# A helical minibinder against an Fe/B12 periplasmic-binding domain

The starting design is a 92-residue minibinder that lays two helices against its target, an Fe/B12 periplasmic-binding domain-containing protein from Nitrosomonadales.

Target sequence: MRAYFQIAAAPLLTVNDAHIVSDVLRLCGAQNVFAAVPLLTPAISNEALVKENPQLMLAVAATHEQEEETKKIWRGLPLIAARQGRMAFIHPDLISRSTPRILLGAKRICEQIESARH

Starting binder: MKRRNRRRKFVVESPDGAFRMVLEVTDDGFRFYVEKPDPTETAEAIRPIIRELIEYLRERYGDDFLEYFRLFFRLFVRYVFRDYEFKEEEEE

Computed backbone of the complex, before any changes:
């Protein structure tokens, strides 16, 4: 499963293979489409995202409003995952801090990847 | 008997020896405790998270759940306790 993880918009910030999120994606049987970028949290263009055209899109969001805003932006791009509704969200409390909750964040990411395979 | 009660033991200890926690996971359950310091609140905060992860891994991976748990727990230790000593023991 080719996946994209977004940590911020404007500019689009993602993660490379050294980031814990990329390790989690790998454990869950997914491949980070930006794993090879040499920066930990690189800025990418809409064009780079569209070129990769991941099967699943994930982002951090603390509120439903943030989820809906992110979905609207993604649906404005020619992305297969947005057309198929393969967009999922993780609360930042589960993934952005070095706490035991990161295990629950990892579980949640795996659940989203498994759901997308169906 | 097709399988034994497999056991994995994980020990995480701070460099100064002031913090040590132990997790033992078997096919039937797990035991988690903080030996140093021994604050019940720390163990109580972490234990439900471990339970939820183990239940998920059993459902998803069946007999392979212990190996996947080991991978998740190593990742957790690497990012949360990265300066701590980490030891694994395996018994089958």
């Amino acid at each position: 499963m080719r996946a994209y993880f977004q940590i911020a918009a404007a500019p689009l910030l993602t993660v490379n293979d050294a980031h814990i999120v990329s390790d989690v994606l790998r454990l869950c049987g997914a491949q980070n489409v930006f794993a090879a970028v040499p920066l930990l949290t690189p800025a990418i263009s809409n064009e780079a995202l569209v070129k990769e055209n991941p099967q699943l899109m994930l982002a951090v969001a603390a509120t439903h409003e943030q989820e809906e805003e992110t979905k609207k932006i993604w649906r404005g791009l020619p992305l297969i995952a947005a057309r198929q509704g393969r967009m999922a969200f993780i609360h930042p409390d589960l993934i952005s801090r070095s706490t035991p909750r990161i295990l629950l964040g990892a579980k949640r990411i795996c659940e989203q990847i498994e759901s997308a395979r169906h | 008997m097709k399988r034994r009660n497999r056991r994995r033991k994980f020990v995480v200890e701070s460099p100064d020896g002031a913090f040590r926690m132990v997790l033992e996971v078997t096919d039937d359950g797990f035991r988690f405790y903080v030996e140093k310091p021994d604050p019940t609140e720390t163990a109580e905060a972490i234990r439900p998270i471990i339970r939820e992860l183990i239940e998920y891994l059993r459902e998803r991976y069946g007999d392979d759940f212990l190996e996947y748990f080991r991978l998740f727990f190593r990742l957790f230790v690497r990012y949360v306790f990265r300066d701590y000593e980490f030891k694994e023991e395996e018994e089958e």

The binder's first helix runs along the target helix spanning Pro100 to Glu114. Ile46, Ile49 and Leu53 cover its nonpolar beginning, Tyr56 lies further along, and Glu52 and Arg60 pair with target Lys107 and Glu114. The second helix rests Phe72 and Phe76 on the same target helix, while Leu71, Leu75, Arg78 and Tyr79 meet a neighboring one bearing Ile20, Asp23, Val24 and Leu27.

All structures and binding effects here are computed, not measured. Each variant is built on, and compared with, the best design so far, which we call the reference.

## K36G

Following K36G, predicted binding is enhanced. Position 36 lies in a binder loop, and neither lysine nor glycine makes steady contact with the target. Glycine may ease the loop's geometry, but the contacts offer no explanation. This variant becomes the reference.

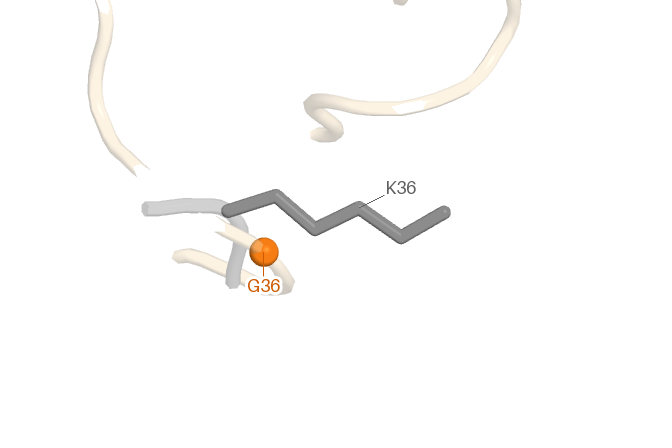
K36G, with no target residue near enough to draw; close-ups show the old side chain in gray, the new in orange and target residues in blue. Here and below, any dashes link polar atoms that lie close in one sampled model; the text goes by what most predictions agree on, which may be fewer bonds.

## I49Y/V80Q

With I49Y/V80Q, the binder's modelled hold loosens sharply. In the first helix, Tyr49 keeps isoleucine's contacts with target Pro100, Leu103 and Leu104 and adds a hydrogen bond to Arg101. In the second, Gln80 still touches target Thr99 and bonds to the backbone there and at Arg97. Binder Leu75 gains target Leu27, but Glu52 stops packing against Lys107. The new bonds may not repay the cost of accommodating larger, more polar groups. We keep the reference.

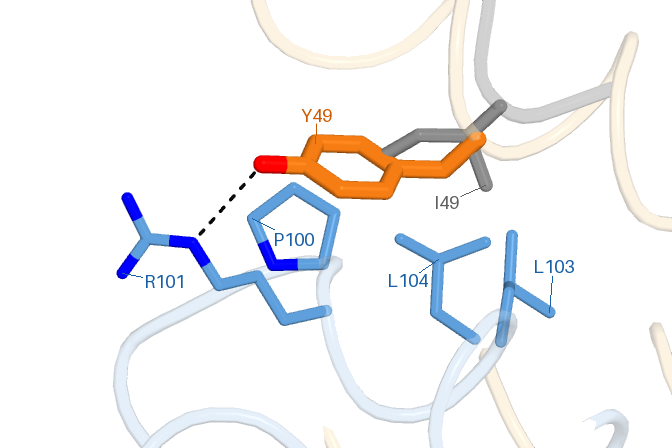
I49Y beside target Pro100, Arg101, Leu103 and Leu104.

## Y68M/R78K

The computed effect of Y68M/R78K is favorable for binding. Both positions lie in the second helix. Met68 grazes target Leu27, where tyrosine had no steady contact, and Lys78 preserves arginine's salt bridge to target Asp23. Binder Leu75 also picks up target Ile20. Closer nonpolar packing could explain the gain, though neither substitution can be credited alone. Both are carried forward.

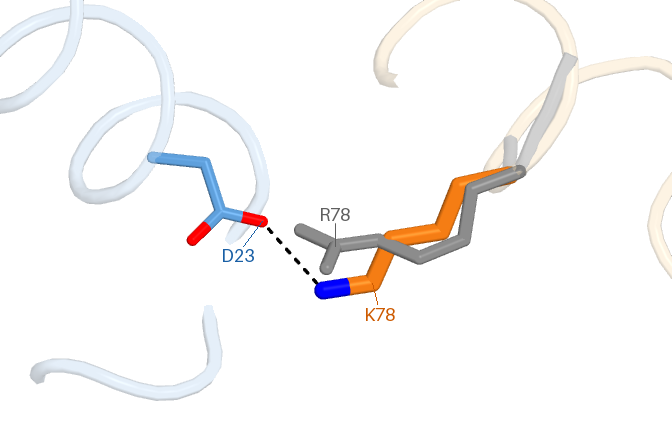
R78K beside target Asp23.

## L53V/K78E

The L53V/K78E variant probably binds less strongly, by prediction. The shorter Val53 still reaches target Leu103, but Glu78 loses the salt bridge to Asp23, and binder Leu75 lets go of target Ile20. Placing an acid near an acid is a plausible cause, although valine may contribute. The reference stands.

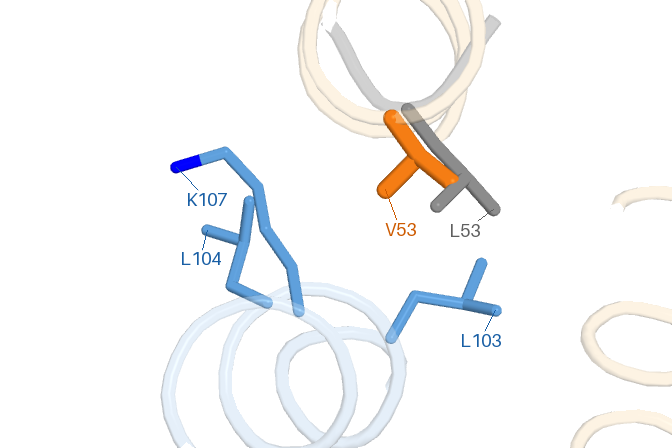
L53V near target Leu103, Leu104 and Lys107.

## E52K/L53V/L71E

Following E52K/L53V/L71E, predicted binding is greatly reduced, and the binder has no reliable placement. In the reference, Glu52 pairs with target Lys107, Leu53 covers Leu103 and Leu71 covers Leu27. The variant would set like charges together, shorten one nonpolar contact and bring a carboxylate against a leucine. Any of these could hurt, and none is retained.

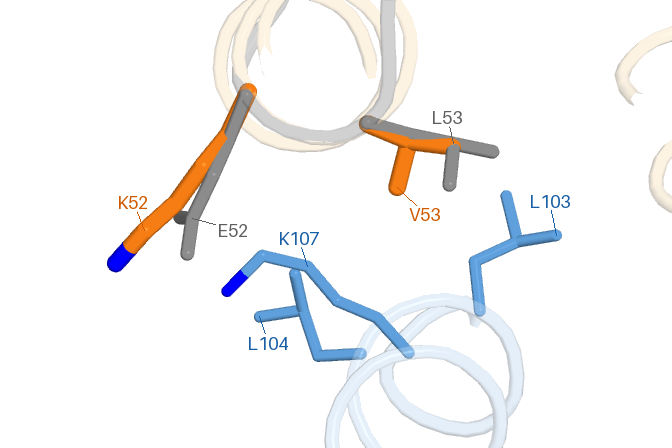
E52K and L53V laid onto the earlier design's pose, near target Leu103, Leu104 and Lys107.

## Y56R

With Y56R, the predicted hold loosens drastically, leaving the docking uncertain. The binder's Tyr56 lies against target Lys107 and Glu111, whose methylene groups offer a surface for a flat ring. Arginine might pair with the glutamate, but it gives up that ring and brings positive charge beside the lysine, which presumably costs more. Tyrosine stays.

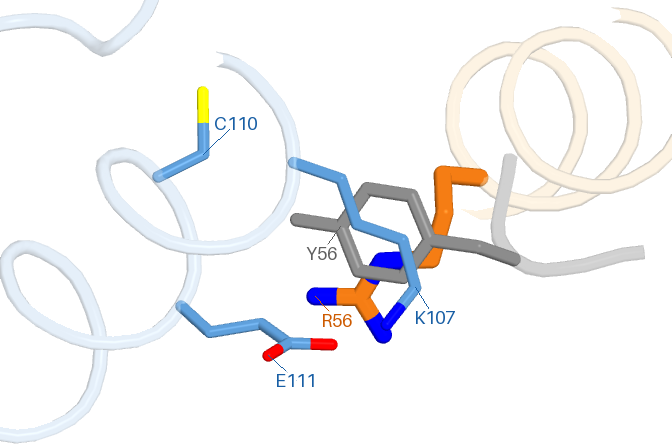
Y56R near target Lys107, Cys110 and Glu111.

## Y56F/Y79A

For Y56F/Y79A, the computed effect on binding is strongly unfavorable. Phe56 keeps target Lys107 and Glu111 and adds Cys110. Ala79 gives up tyrosine's packing on target Ile20 and Asp23, along with the hydrogen bond to Asp23, and touches Arg97 instead. The visible losses are at 79, but this pair cannot tell us which substitution matters. The reference is unchanged.

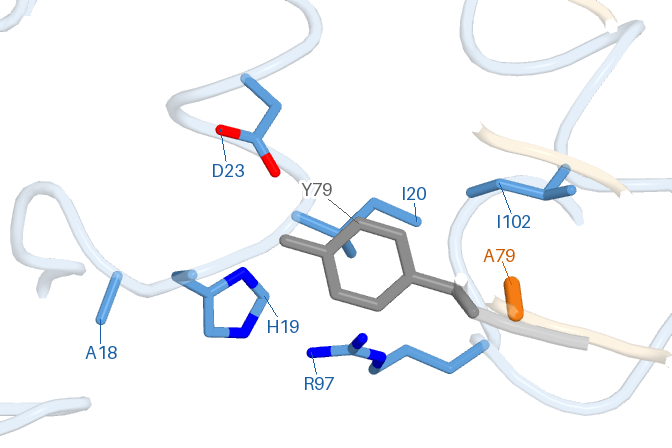
Y79A among target Ala18, His19, Ile20, Asp23, Arg97 and Ile102.

## K2S/L75I/F76Y

The K2S/L75I/F76Y variant is expected to bind more strongly. Position 2, in a loop, has no steady target contact before or after. Ile75 keeps leucine's contacts with target Ile20, Asp23 and Val24 and extends to Leu27, while Tyr76 adds Ile102 to phenylalanine's Pro100 and Leu103. Elsewhere, binder Tyr56 gains a hydrogen bond to target Glu114, and Tyr79 reaches His19.

The second helix seems to fit more snugly across both target helices, though the gain belongs to the set as a whole. This is the new reference.

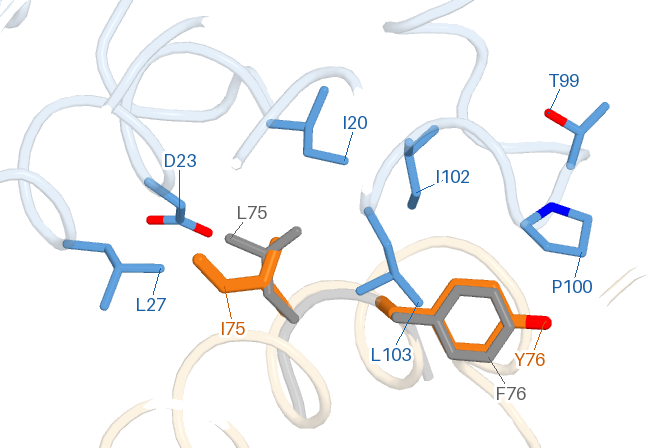
L75I and F76Y with target Ile20, Asp23, Leu27, Pro100, Ile102 and Leu103.

## Y56H

Following Y56H, modelled binding is reduced. His56 still lies against target Lys107 and Glu111 but lacks the hydrogen bond to Glu114. Its smaller, more polar ring probably covers this surface less well than tyrosine does, so we keep Tyr56.

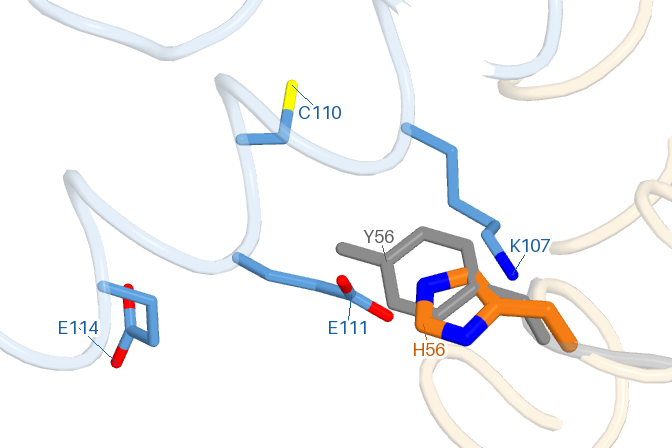
Y56H near target Lys107, Cys110, Glu111 and Glu114.

## D28R

With D28R, the predicted hold is essentially unchanged. Neither side chain at this binder loop position engages the target steadily, which may be why even a charge reversal passes unnoticed. It is not carried forward.

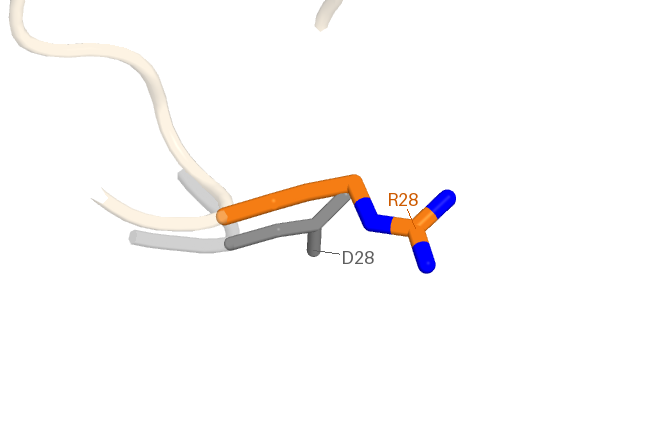
D28R, with no target residue close enough to appear.

## V80H

The computed effect of V80H is unfavorable. The binder's Val80 only brushes target Arg97, Ser98, Thr99 and Ile102. Histidine packs against Ser98 and Thr99 and bonds to the Arg97 backbone, while binder Tyr56 loses its bond to Glu114. As with the glutamine variant, a new backbone bond accompanies a poorer result, suggesting that a larger polar group here disturbs the seating. Valine remains.

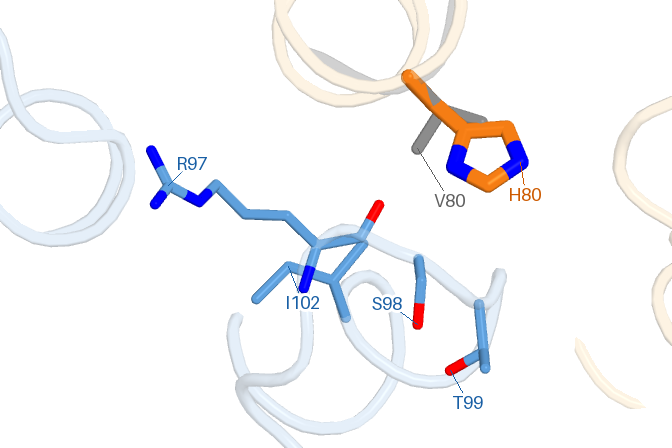
V80H beside target Arg97, Ser98, Thr99 and Ile102.

## I49F/E52R

The I49F/E52R variant is predicted to bind far less strongly and settles into no convincing position. The reference's Ile49 nestles among target Pro100, Arg101, Leu103 and Leu104, where a rigid ring may be too bulky. Arg52 would turn the salt bridge with target Lys107 into a repulsion. Both concerns echo earlier variants, but neither is isolated, and the pair is dropped.

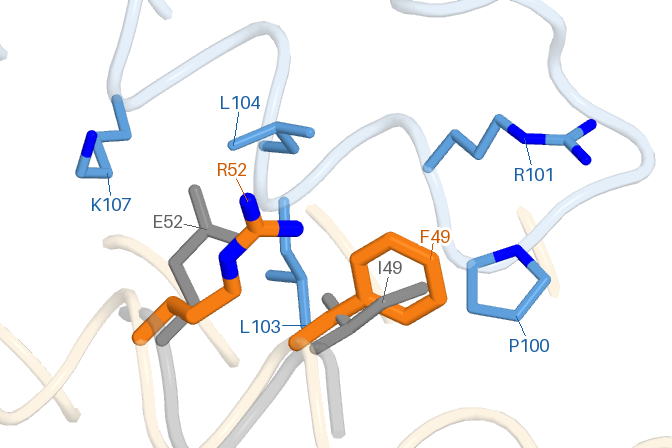
I49F and E52R near target Pro100, Arg101, Leu103, Leu104 and Lys107.

## Y79A

Following Y79A alone, predicted binding is about the same. Tyr79 packs on target His19, Ile20 and Asp23 and hydrogen-bonds to Asp23 and the Ala18 backbone; alanine retains only Ile20. Binder Ile46 gains target Leu103 and Lys78 gains Ile20, perhaps in compensation, while Tyr56 loses its bond to Glu114.

Neither the Tyr79 network nor that Tyr56 bond appears essential in this background. With no gain, the reference stays.

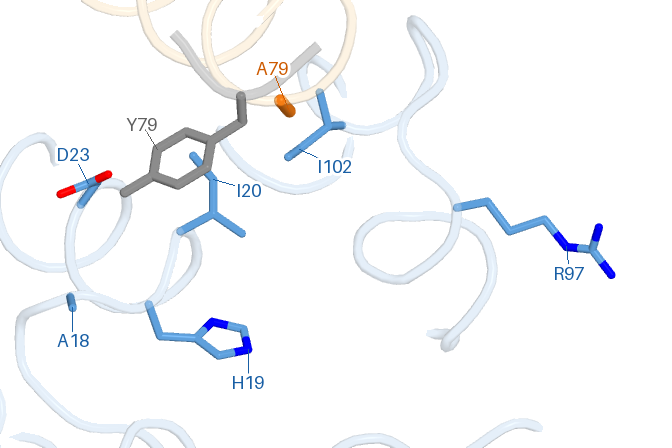
Y79A with target Ala18, His19, Ile20, Asp23, Arg97 and Ile102.

## R7K/P39A/Y56F

With R7K/P39A/Y56F, the modelled hold loosens. Positions 7, in a strand, and 39, in the first helix, have no steady target contact either way. Phe56 retains target Lys107 and Glu111 but has no hydroxyl to offer Glu114, and binder Met68 now packs on Leu27. Position 56 is the natural suspect, although the lost bond alone is a doubtful explanation and the other substitutions could act through the fold. None is kept.

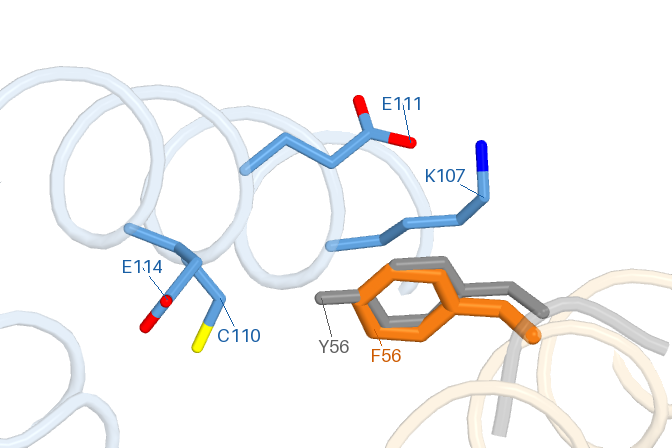
Y56F beside target Lys107, Cys110, Glu111 and Glu114.

## I46M/Y56F/Y79A

For I46M/Y56F/Y79A, the predicted effect is strongly unfavorable. Met46 touches target Pro100 as isoleucine did, Phe56 loses the bond to Glu114, and Ala79 again keeps only Ile20. Since Y79A alone is tolerated, the loss presumably involves the other substitutions or their combination with it. Both variants pairing Y56F with Y79A fare very poorly, so each tyrosine may matter more once the other is gone. The reference holds.

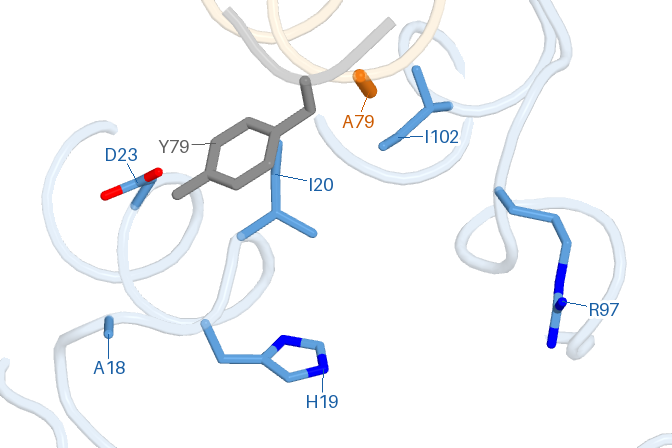
Y79A near target Ala18, His19, Ile20, Asp23, Arg97 and Ile102.

## L71M/Y79F

The L71M/Y79F variant probably binds about as strongly, as modelled. Met71 covers target Leu27 just as leucine does. Phe79 lacks tyrosine's hydrogen bonds and shifts from target His19 and Asp23 toward Ile95, Arg97, Ser98 and Ile102, keeping Ile20. Binder Ile46, Lys78 and Val80 add packing on target Leu103, Ile20 and Thr99, respectively. Packing seems to offset the lost bonds, and we stay with the reference.

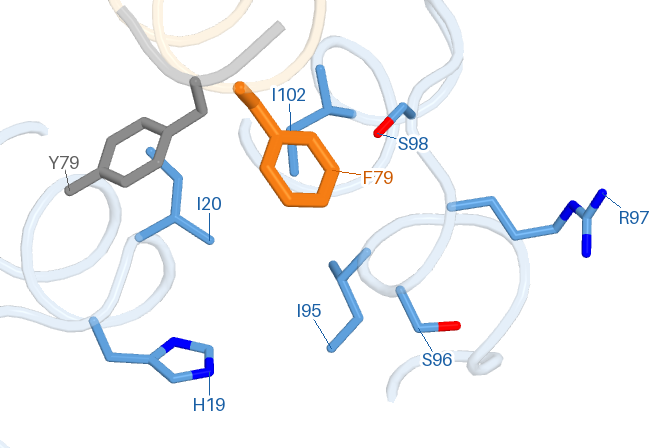
Y79F among target His19, Ile20, Ile95, Arg97, Ser98 and Ile102.

## L53W/V80R

Following L53W/V80R, computed binding is greatly reduced, with no trustworthy arrangement of the complex. Tryptophan would need much more room than Leu53 occupies against target Leu103. Arginine would replace the compact Val80 with a long cation near target Arg97. Crowding or repulsion could be responsible, and both substitutions are discarded.

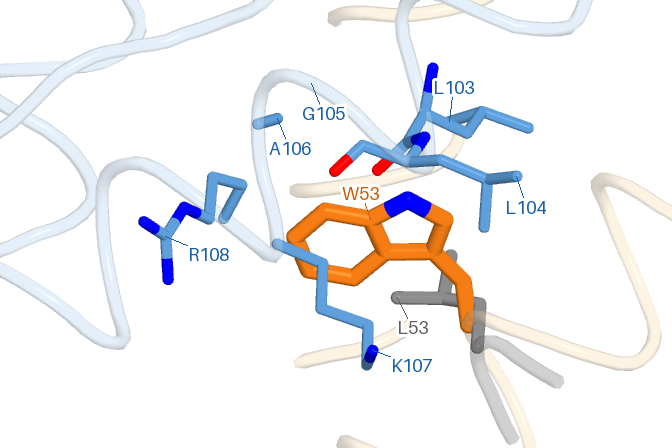
L53W laid onto the earlier design's pose, beside target Leu103 through Arg108.

## I49A/L53T/Y76N

With I49A/L53T/Y76N, the predicted hold loosens severely, and the binder cannot be placed with confidence. All three original side chains converge on target Leu103, and Ile49 and Tyr76 also cover Pro100. Smaller or more polar replacements probably leave this hydrophobic patch poorly covered, though we cannot apportion the loss. The reference is retained.

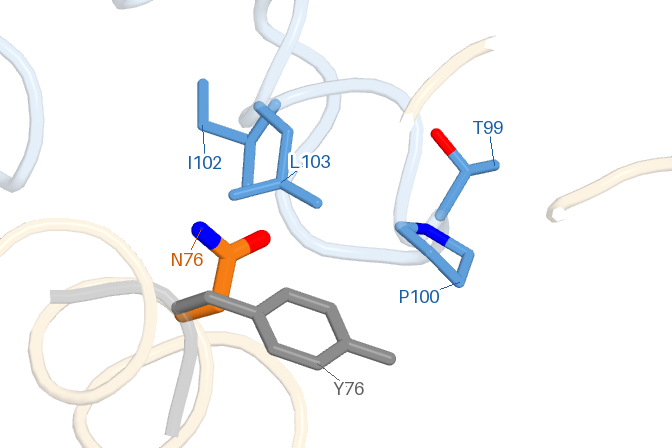
Y76N near target Thr99, Pro100, Ile102 and Leu103.

## F73V

The modelled effect of F73V is unfavorable. Phe73, in the second helix, makes only a glancing contact with target Leu103; valine loses it, while binder Met68 packs on target Leu27. These small changes hardly explain the result, and the ring may instead support the binder's own packing. Phenylalanine stays.

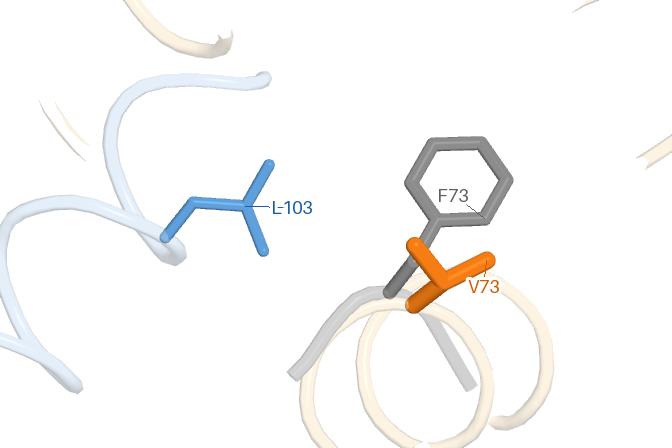
F73V near target Leu103.

## The final design

The best design overall is the reference established by K2S/L75I/F76Y, carrying K2S/K36G/Y68M/L75I/F76Y/R78K relative to the start. It is predicted to bind far better than the starting design, with a confidently modelled interface.

Final binder: MSRRNRRRKFVVESPDGAFRMVLEVTDDGFRFYVEGPDPTETAEAIRPIIRELIEYLRERYGDDFLEMFRLFFRIYVKYVFRDYEFKEEEEE

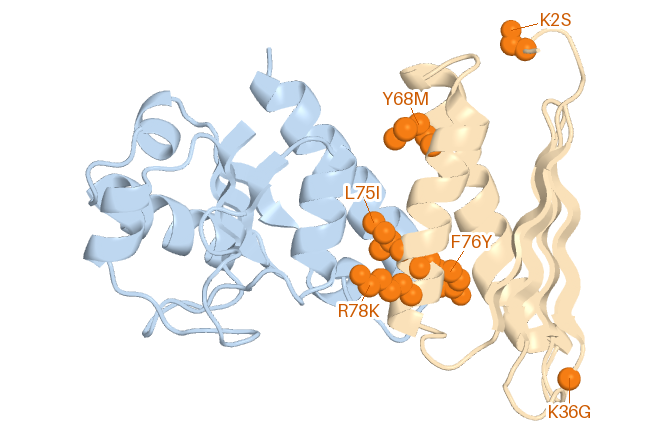
The final complex, with the target in pale blue, the binder in pale orange and side chains that differ from the start as orange spheres.

## What this target wants

The predictions favor a well-fitted hydrophobic center. Binder Ile46, Ile49, Leu53 and Tyr76 cover the target patch around Pro100 and Leu103, while Leu71, Phe72 and Ile75 cover the surface around Leu27. Medium aliphatic side chains suit 49, 53, 71 and 75, with aromatic rings at 72 and 76 and a supporting phenylalanine at 73. Much of this rests on combined substitutions, and Phe72 is never varied.

At the rim, they favor complementary charges: an acid at binder 52 for target Lys107, and bases at 78 for Asp23 and at 60 for Glu114, although Arg60 is likewise untested. Tyrosine is preferred at 56, lying over target Lys107 and Glu111 and joining binder Tyr61 in hydrogen bonding to Glu114. Position 79 is more forgiving, at least while Tyr56 remains.

The predictions argue against replacing Tyr56, reversing the rim charges, markedly enlarging or shrinking the central side chains, and putting large polar groups at 80. An added hydrogen bond is no assurance of better predicted binding; on this surface, fit appears to count for more.